User: A methionine lies amid the largely helical binding site on FlgB, a flagellar basal body rod protein from an Acidobacteriota bacterium. How does this 94-residue minibinder meet it?

Target: MACSLHIKRAGGIMDPVGRDKVLHFLSSAMSVAGAKHKVVASNIANVDTPGYRAKKLNFESVMRDVLDDLEGTKINALGRLGDELSEAGLPVYLSQETLWQRLDGNNVDLEKEMIALNEANTRFNTAARLFNIKFKQLKDQVQAR

Starting binder: MSRRSRRLARNAPTLRRMARFFRRVADDPDLREYRFNFQLLATRLERLAREPLSDEEYRRKIRVIRRIIRFLLRRVDDPEVRRSLRRSRRILAA

Predicted structure:
């Protein structure tokens, strides 16, 4: 998460944190992992809802789009790209998995969703740790003490 | 005459205690890989404690919580956390 520093140097760069492609990628990864968490939690909340279709968010596909957009022109953030859910603005789609479809039309697999939570958490923690390392590195370079 | 009867869980204080414990577990660095799983468990226990529900709704939510506990018991090795998961499962028996 970018911070607003009252001592930013104005040497032609307004906010080196906001312009750093690695920090942007890592911030995006944390945001997408958080969105994945919400999608999975919603699926689990509806594990008993007849006819409910699990929603999915493909982390790799979204992060590939983030890389393609990292020409320094745009930031991918939650809530920017609308789909019918409008949640997060990320490409959330309905699962087409039929092997797990129950007699009530619900295709939520609780164990699979719990694994997806674990994976989202791991991706978030890794991105957060790397973000903090890179952020400190950039801050030390700019403020040179 | 009366519509469906809804009521707060009789063991609401115990559910809140369990939720506080698992929320602390979610912040344990040794269990970071399960943070979201423990946060989900804690949130569901908190909601169960404060939402007035019919008996049928309560039992449905308990079944989901027990499946979450089972998932964690198969994957978490910490003895204290496992002991609390087993105790919680026993308390939640319908």
């Amino acid at each position: 998460m970018a911070c607003s520093l009252h001592i930013k140097r104005a040497g032609g760069i307004m906010d080196p944190v906001g312009r750093d492609k690695v920090l942007h990628f890592l911030s995006s990864a944390m945001s997408v992992a958080g969105a994945k968490h919400k999608v999975v939690a919603s699926n689990i909340a509806n594990v008993d809802t007849p006819g409910y279709r699990a929603k999915k968010l493909n982390f790799e596909s979204v992060m590939r789009d983030v890389l393609d957009d990292l020409e320094g022109t745009k930031i991918n953030a939650l809530g920017r790209l609308g789909d019918e859910l409008s949640e997060a603005g990320l490409p959330v789609y309905l699962s087409q998995e039929t092997l797990w479809q129950r007699l009530d039309g619900n295709n939520v697999d609780l164990e699979k969703e719990m694994i997806a939570l674990n994976e989202a958490n791991t991706r978030f923690n890794t991105a957060a740790r790397l973000f903090n390392i890179k952020f400190k590195q950039l801050k030390d370079q700019v403020q040179a003490r | 005459m009366s519509r469906r009867s809804r009521r707060l869980a009789r063991n609401a204080p115990t559910l809140r205690r369990m939720a506080r414990f698992f929320r602390r577990v979610a912040d344990d660095p040794d269990l970071r890989e399960y943070r979201f799983n423990f946060q989900l468990l804690a949130t569901r226990l908190e909601r169960l404690a404060r939402e007035p529900l019919s008996d049928e709704e309560y039992r449905r939510k308990i079944r989901v919580i027990r499946r979450i506990i089972r998932f964690l018991l198969r994957r978490v090795d910490d003895p204290e956390v496992r002991r609390s998961l087993r105790r919680s499962r026993r308390i939640l028996a319908a």

Model: Binder N37, I68 and F71 gather around that methionine, target M114. Binder F36 lies against target H37, L117 and N121, while the preceding loop forms backbone hydrogen bonds to target N118 and N121. All structures and outcomes here are computed, not measured. Each mutant carries swaps in the binder and is compared with the incumbent, the best design so far.

User: Comment on whether F36A with F71N favours or disfavours binding.

Model: The pair strongly disfavours predicted binding, so the starting design stays. No reliable pose emerges. The rings cover target H37, L117, N121, M114 and I115, and losing that coverage probably hurts, though the two effects cannot be separated.

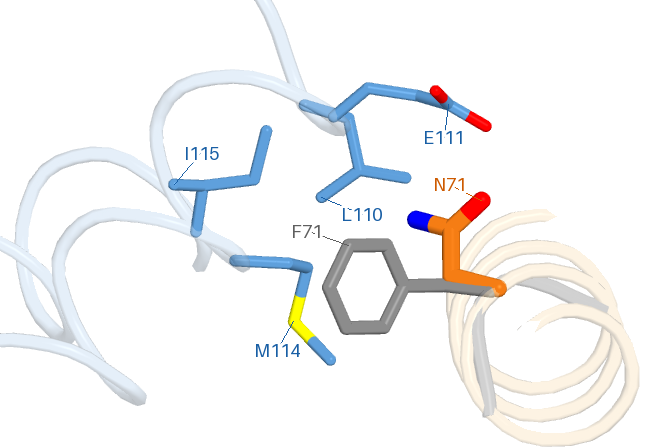
F71N overlaid on the earlier pose near target M114 and I115, with the old side chain gray, the new orange and target residues blue. Throughout, dashed lines are the polar contacts of just the one model drawn; a bond that most other predictions lack is treated as absent in the text.

User: Do E33N, R60A and I68M together weaken the interaction?

Model: No, the modelled interaction tightens greatly, and this mutant becomes the incumbent. Where E33 makes only backbone bonds, N33 also touches target T122 and hydrogen-bonds to N125. M68 adds target L110 to its M114 contact, while position 60 still just grazes target D48. Binder R35 and F36 gain backbone bonds to target N121. No single swap can take the credit.

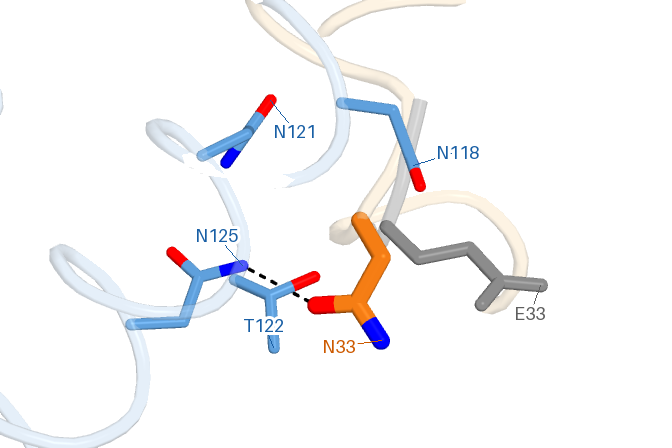
E33N beside target N118, N121, T122 and N125.

User: Will F71W let the binder engage the target more strongly?

Model: Yes, more strongly by prediction, and W71 is carried forward. It keeps the phenylalanine's contacts with target E111, M114 and I115 and also reaches N118. The larger indole probably covers more of this helix face.

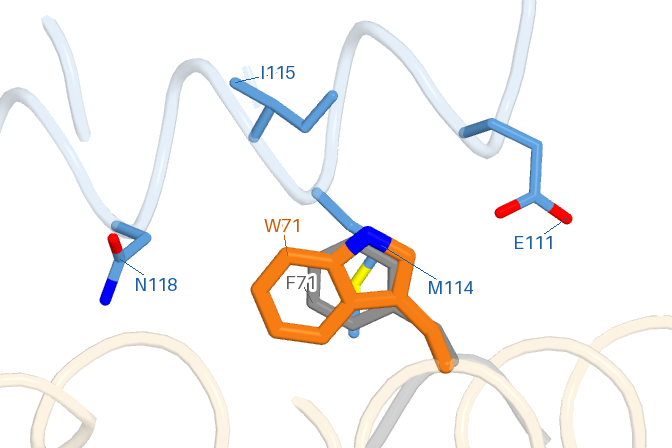
F71W against target E111, M114, I115 and N118.

User: True or false: compared with the incumbent, V64Q changes binding very little.

Model: False; predicted binding deteriorates, so V64 stays. Valine rests against target V47 and L110. Glutamine keeps V47 and hydrogen-bonds to target D48 but loses L110. An exposed polar bond seems a poor trade for that nonpolar contact.

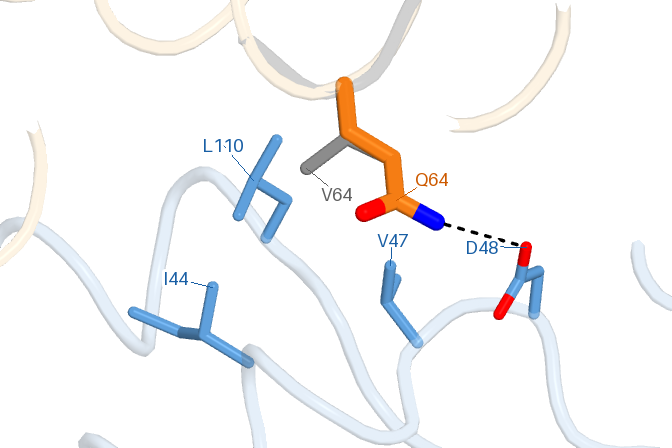
V64Q among target I44, V47, D48 and L110.

User: Do R35M, F36L and N37R together favour or disfavour binding?

Model: They heavily disfavour it in the prediction and are dropped. In the incumbent, these positions hydrogen-bond to target N121 and M114, and the F36 ring touches target H37, L117, A120, N121 and F124. The mutant has no trustworthy pose to show what replaces this.

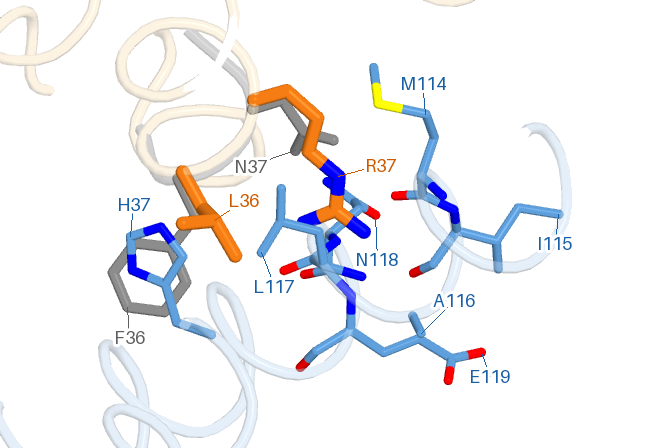
F36L and N37R overlaid on the earlier pose near target H37, M114 and L117.

User: Does combining Y34T, F36Q and R67K weaken the interaction?

Model: Yes, the computed interaction weakens sharply, and the incumbent stands. T34 only brushes target N118, where tyrosine packs. Q36 hydrogen-bonds to target H37 but loses A120 and F124, while K67 keeps target L110. Removing both rings is a plausible cause.

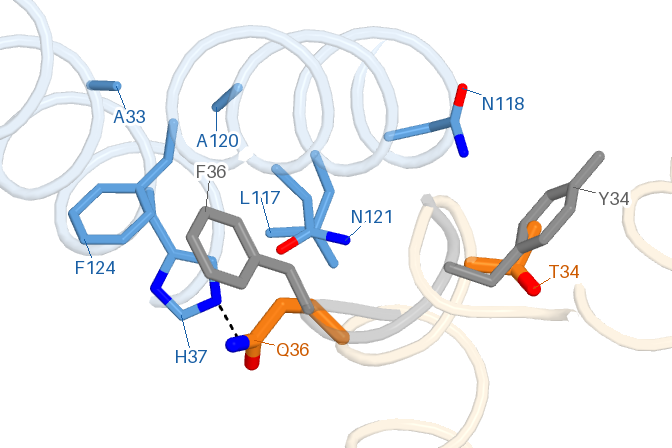
F36Q and Y34T near target H37, N118, A120 and F124.

User: Will N33V, F36L and N37I give stronger engagement?

Model: No, predicted engagement is far weaker, so none is kept. V33 loses the hydrogen bond to target N125, I37 loses the one to the M114 backbone, and L36 retains only target H37 and L117. New salt bridges from binder R44 and K61 to target D48 apparently cannot compensate.

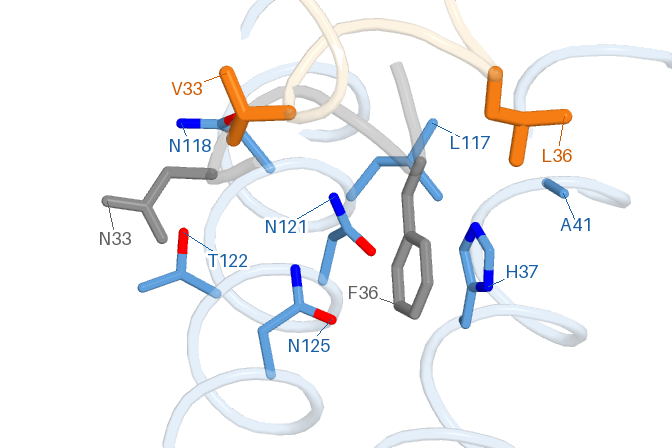
F36L and N33V near target H37, L117, N121 and N125.

User: True or false: F36L alone changes binding very little.

Model: False; modelled binding deteriorates, and F36 stays. Leucine still touches target H37, L117 and N121 but misses A120 and F124, and the backbone bond to N121 goes. Being hydrophobic seems insufficient without the ring's reach. The loss is smaller than in the combinations containing F36L, suggesting that their other swaps also cost something.

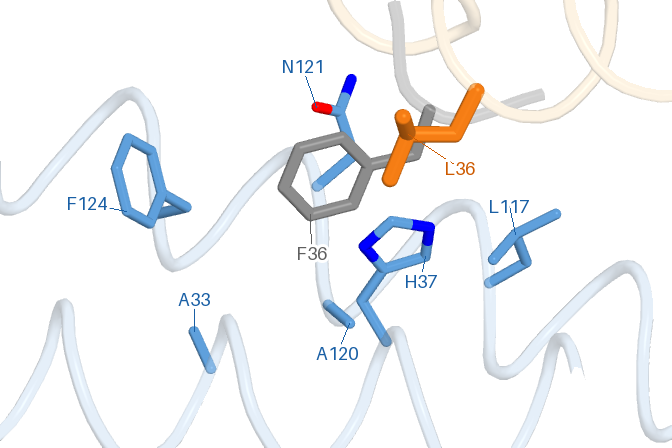
F36L among target H37, L117, A120, N121 and F124.

User: Comment on whether R32N, Y34D and L40N favour binding.

Model: They are expected to disfavour it severely and are discarded. Position 32 loses its backbone bonds to target N121 and N125, although D34 hydrogen-bonds to target N118. Leucine 40 packs against target A41, I44 and L117, whereas N40 hardly reaches the latter two. An amide probably suits that nonpolar patch poorly.

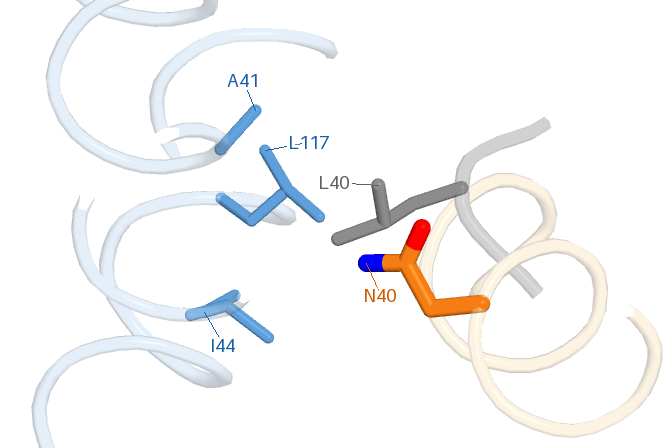
L40N facing target A41, I44 and L117.

User: Do Y34N, A60L and V64Y weaken the interaction?

Model: Yes, greatly in the prediction, so the incumbent remains. The swaps remove the ring on target N118 and add bulk near target V47, D48 and L110. Crowding is possible, but without a dependable pose the cause is unclear.

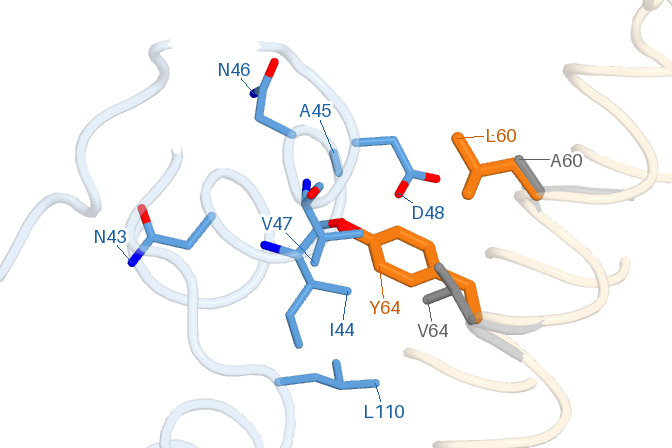
V64Y and A60L overlaid on the earlier pose near target V47, D48 and L110.

User: Will R32L, F36L and N37W let the binder engage more strongly?

Model: No, much less strongly as modelled, and they are set aside. The pose is again uncertain. Beyond the cost of F36L, tryptophan may be too large where binder N37 approaches the backbone of target M114, though that swap is not isolated.

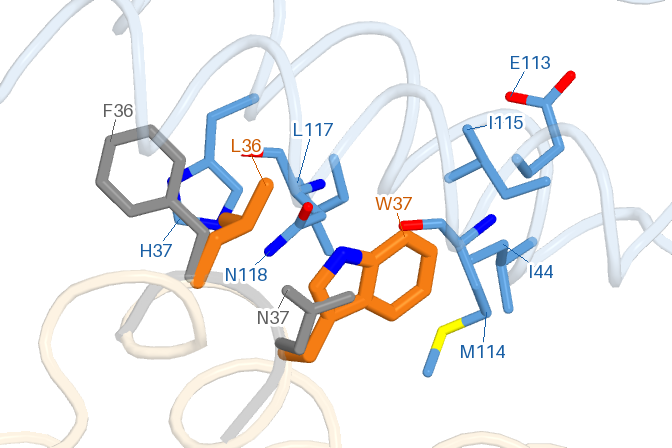
F36L and N37W overlaid on the earlier pose near target H37, M114 and L117.

User: True or false: Y34N with A60N changes binding very little.

Model: False; predicted binding deteriorates badly, and neither is kept. N34 only skims target N118 and N121, and binder N33 loses its bond to target N125. Position 60 grazes target D48 either way, so the loop is the likelier source of the loss.

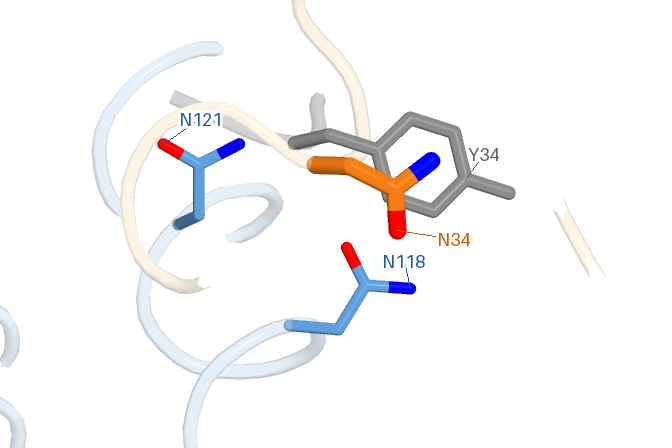
Y34N beside target N118 and N121.

User: Do R35W, F36I and A60L favour or disfavour binding?

Model: They markedly disfavour computed binding, leaving the incumbent in place. No convincing pose is found. Isoleucine, like leucine, may fall short of target A120 and F124, but the other swaps could matter too.

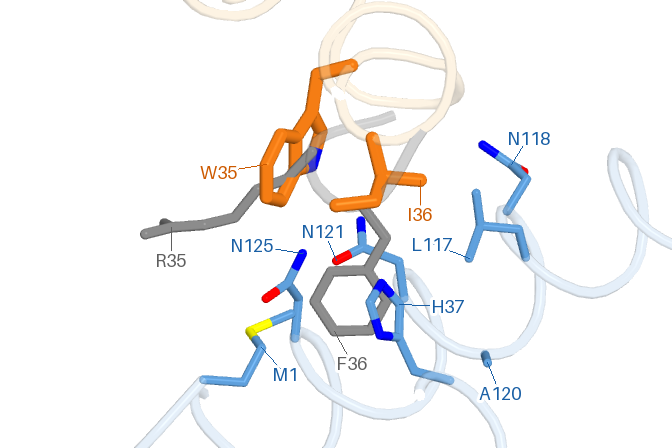
F36I and R35W overlaid on the earlier pose near target H37, L117 and N121.

User: Does R32N with R67M weaken the interaction?

Model: Yes, the predicted weakening is large, so both arginines stay. N32 preserves the backbone bonds to target N121 and N125, and M67 still touches target L110. Binder N33 loses its bond to N125 and W71 loses target E111, while binder R75 gains a salt bridge to E111. These shifts do not clearly explain so large a drop.

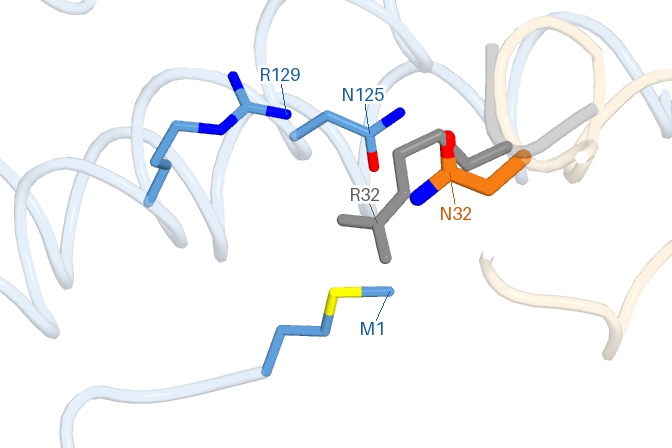
R32N near target M1, N125 and R129.

User: Will F36N with N37S give stronger engagement?

Model: No, modelled engagement is weaker, and the pair is dropped. N36 loses target A120 and F124, much as leucine does. S37 gives up the hydrogen bond to target M114 and scarcely touches M114 or L117. The shorter side chains appear to cover less of the site.

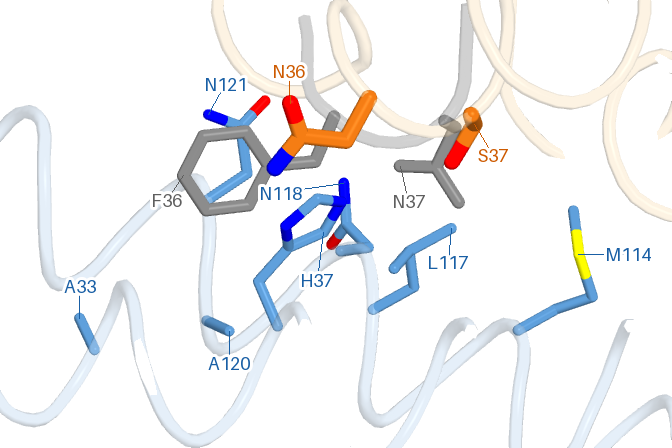
F36N and N37S near target H37, M114, L117 and A120.

User: True or false: N33W changes binding very little.

Model: False; predicted binding deteriorates steeply, so N33 stays. Tryptophan makes backbone bonds to target N118 and N121 and lies against T122 and N125, but loses the hydrogen bond to N125. This polar patch seems to prefer a small hydrogen-bonding partner to aromatic bulk.

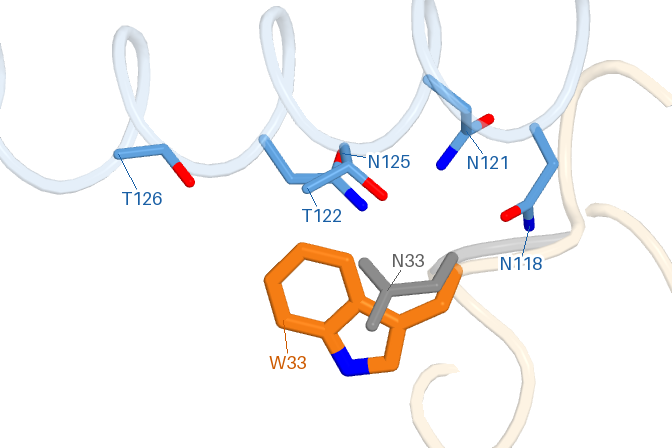
W33 replacing N33 near target N118, N121, T122 and N125.

User: Comment on whether P13R with L40V favours or disfavours binding.

Model: The pair favours predicted binding and gives a new incumbent. V40 keeps target I44 and L117 while releasing A41, and binder R44 and M68 gain target A45 and I44, respectively. Position 13 has no lasting target contact either way, though replacing proline may steady the binder's first helix. Either swap could be responsible.

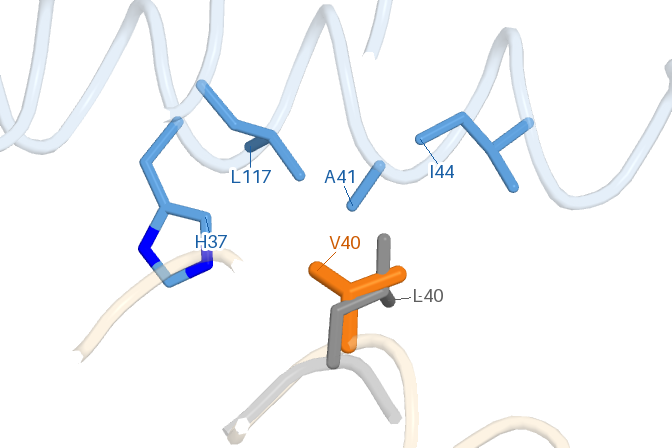
L40V near target H37, A41, I44 and L117.

User: Does Y34F weaken the interaction?

Model: No, the computed interaction is essentially unaffected, and Y34 stays. Phenylalanine touches target N118 and N121 only lightly, where tyrosine packs against N118. The hydroxyl appears dispensable.

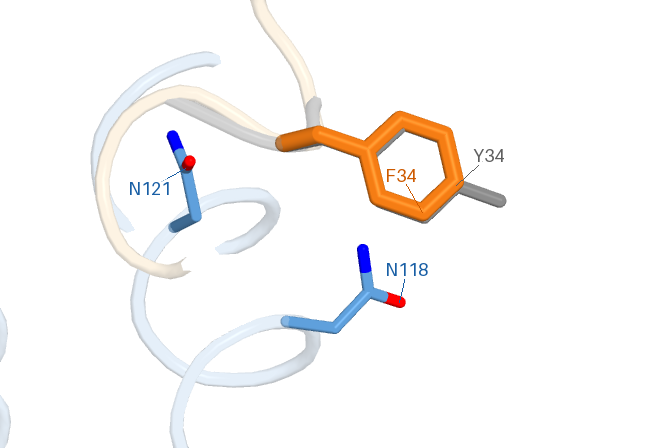
Y34F beside target N118 and N121.

User: Will R32Q with N37S let the binder engage more strongly?

Model: No, about as strongly by prediction, so the incumbent holds. Q32 keeps the backbone bonds to target N121 and N125. S37 loses the bond to target M114 and makes only glancing contacts. That bond therefore looks nonessential, hinting that F36N drives the earlier loss with F36N and N37S.

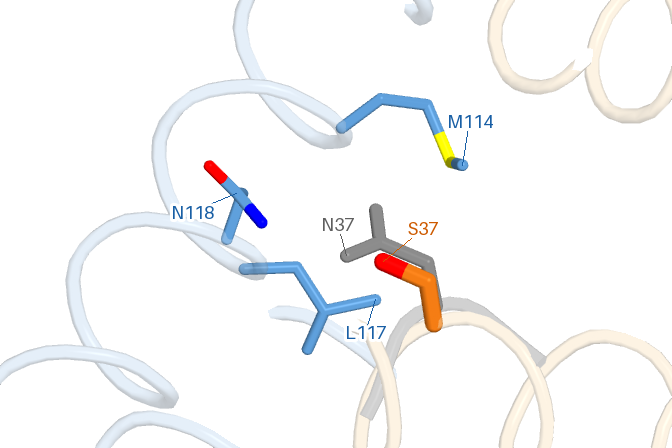
N37S near target M114, L117 and N118.

User: Which design is best overall, and what does this target want?

Model: The best carries P13R, E33N, L40V, R60A, I68M and F71W. It has a confidently modelled interface and is predicted to bind far better than the start.

Final binder: MSRRSRRLARNARTLRRMARFFRRVADDPDLRNYRFNFQVLATRLERLAREPLSDEEYRAKIRVIRRMIRWLLRRVDDPEVRRSLRRSRRILAA

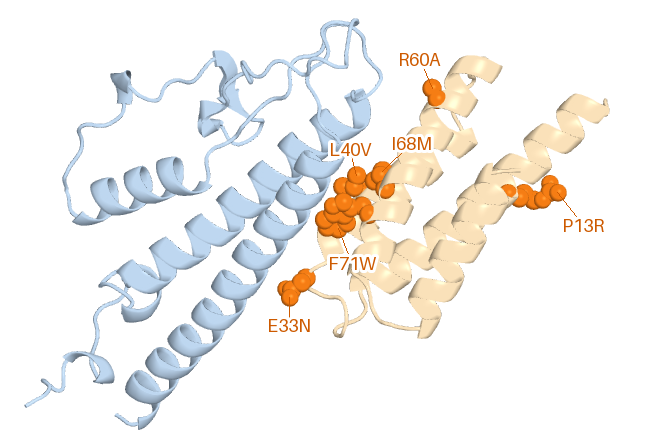
The final complex, with the target pale blue, the binder pale orange and side chains that differ from the start as orange spheres.

The predictions favour two aromatic anchors: binder F36 spanning target H37, L117, A120, N121 and F124, and W71 covering target E111, M114, I115 and N118. Between them, they favour nonpolar side chains, with binder V40, V64 and M68 meeting the patch formed by target I44, V47, L110, M114 and L117.

In the binder loop, they favour a small polar N33 bonding to target N125, backbone bonds to target N118 and N121, and probably a ring at 34, either tyrosine or phenylalanine. Glutamine at 32 and serine at 37 are tolerated together.

They argue against smaller side chains at 36, tryptophan at 33 and glutamine at 64. On the weaker evidence of combined swaps, they also discourage bulk at 37, a polar residue at 40 and replacing R32 and R67 together. New polar contacts to target D48 appear only in mutants predicted to bind worse, so they seem no substitute for the central packing.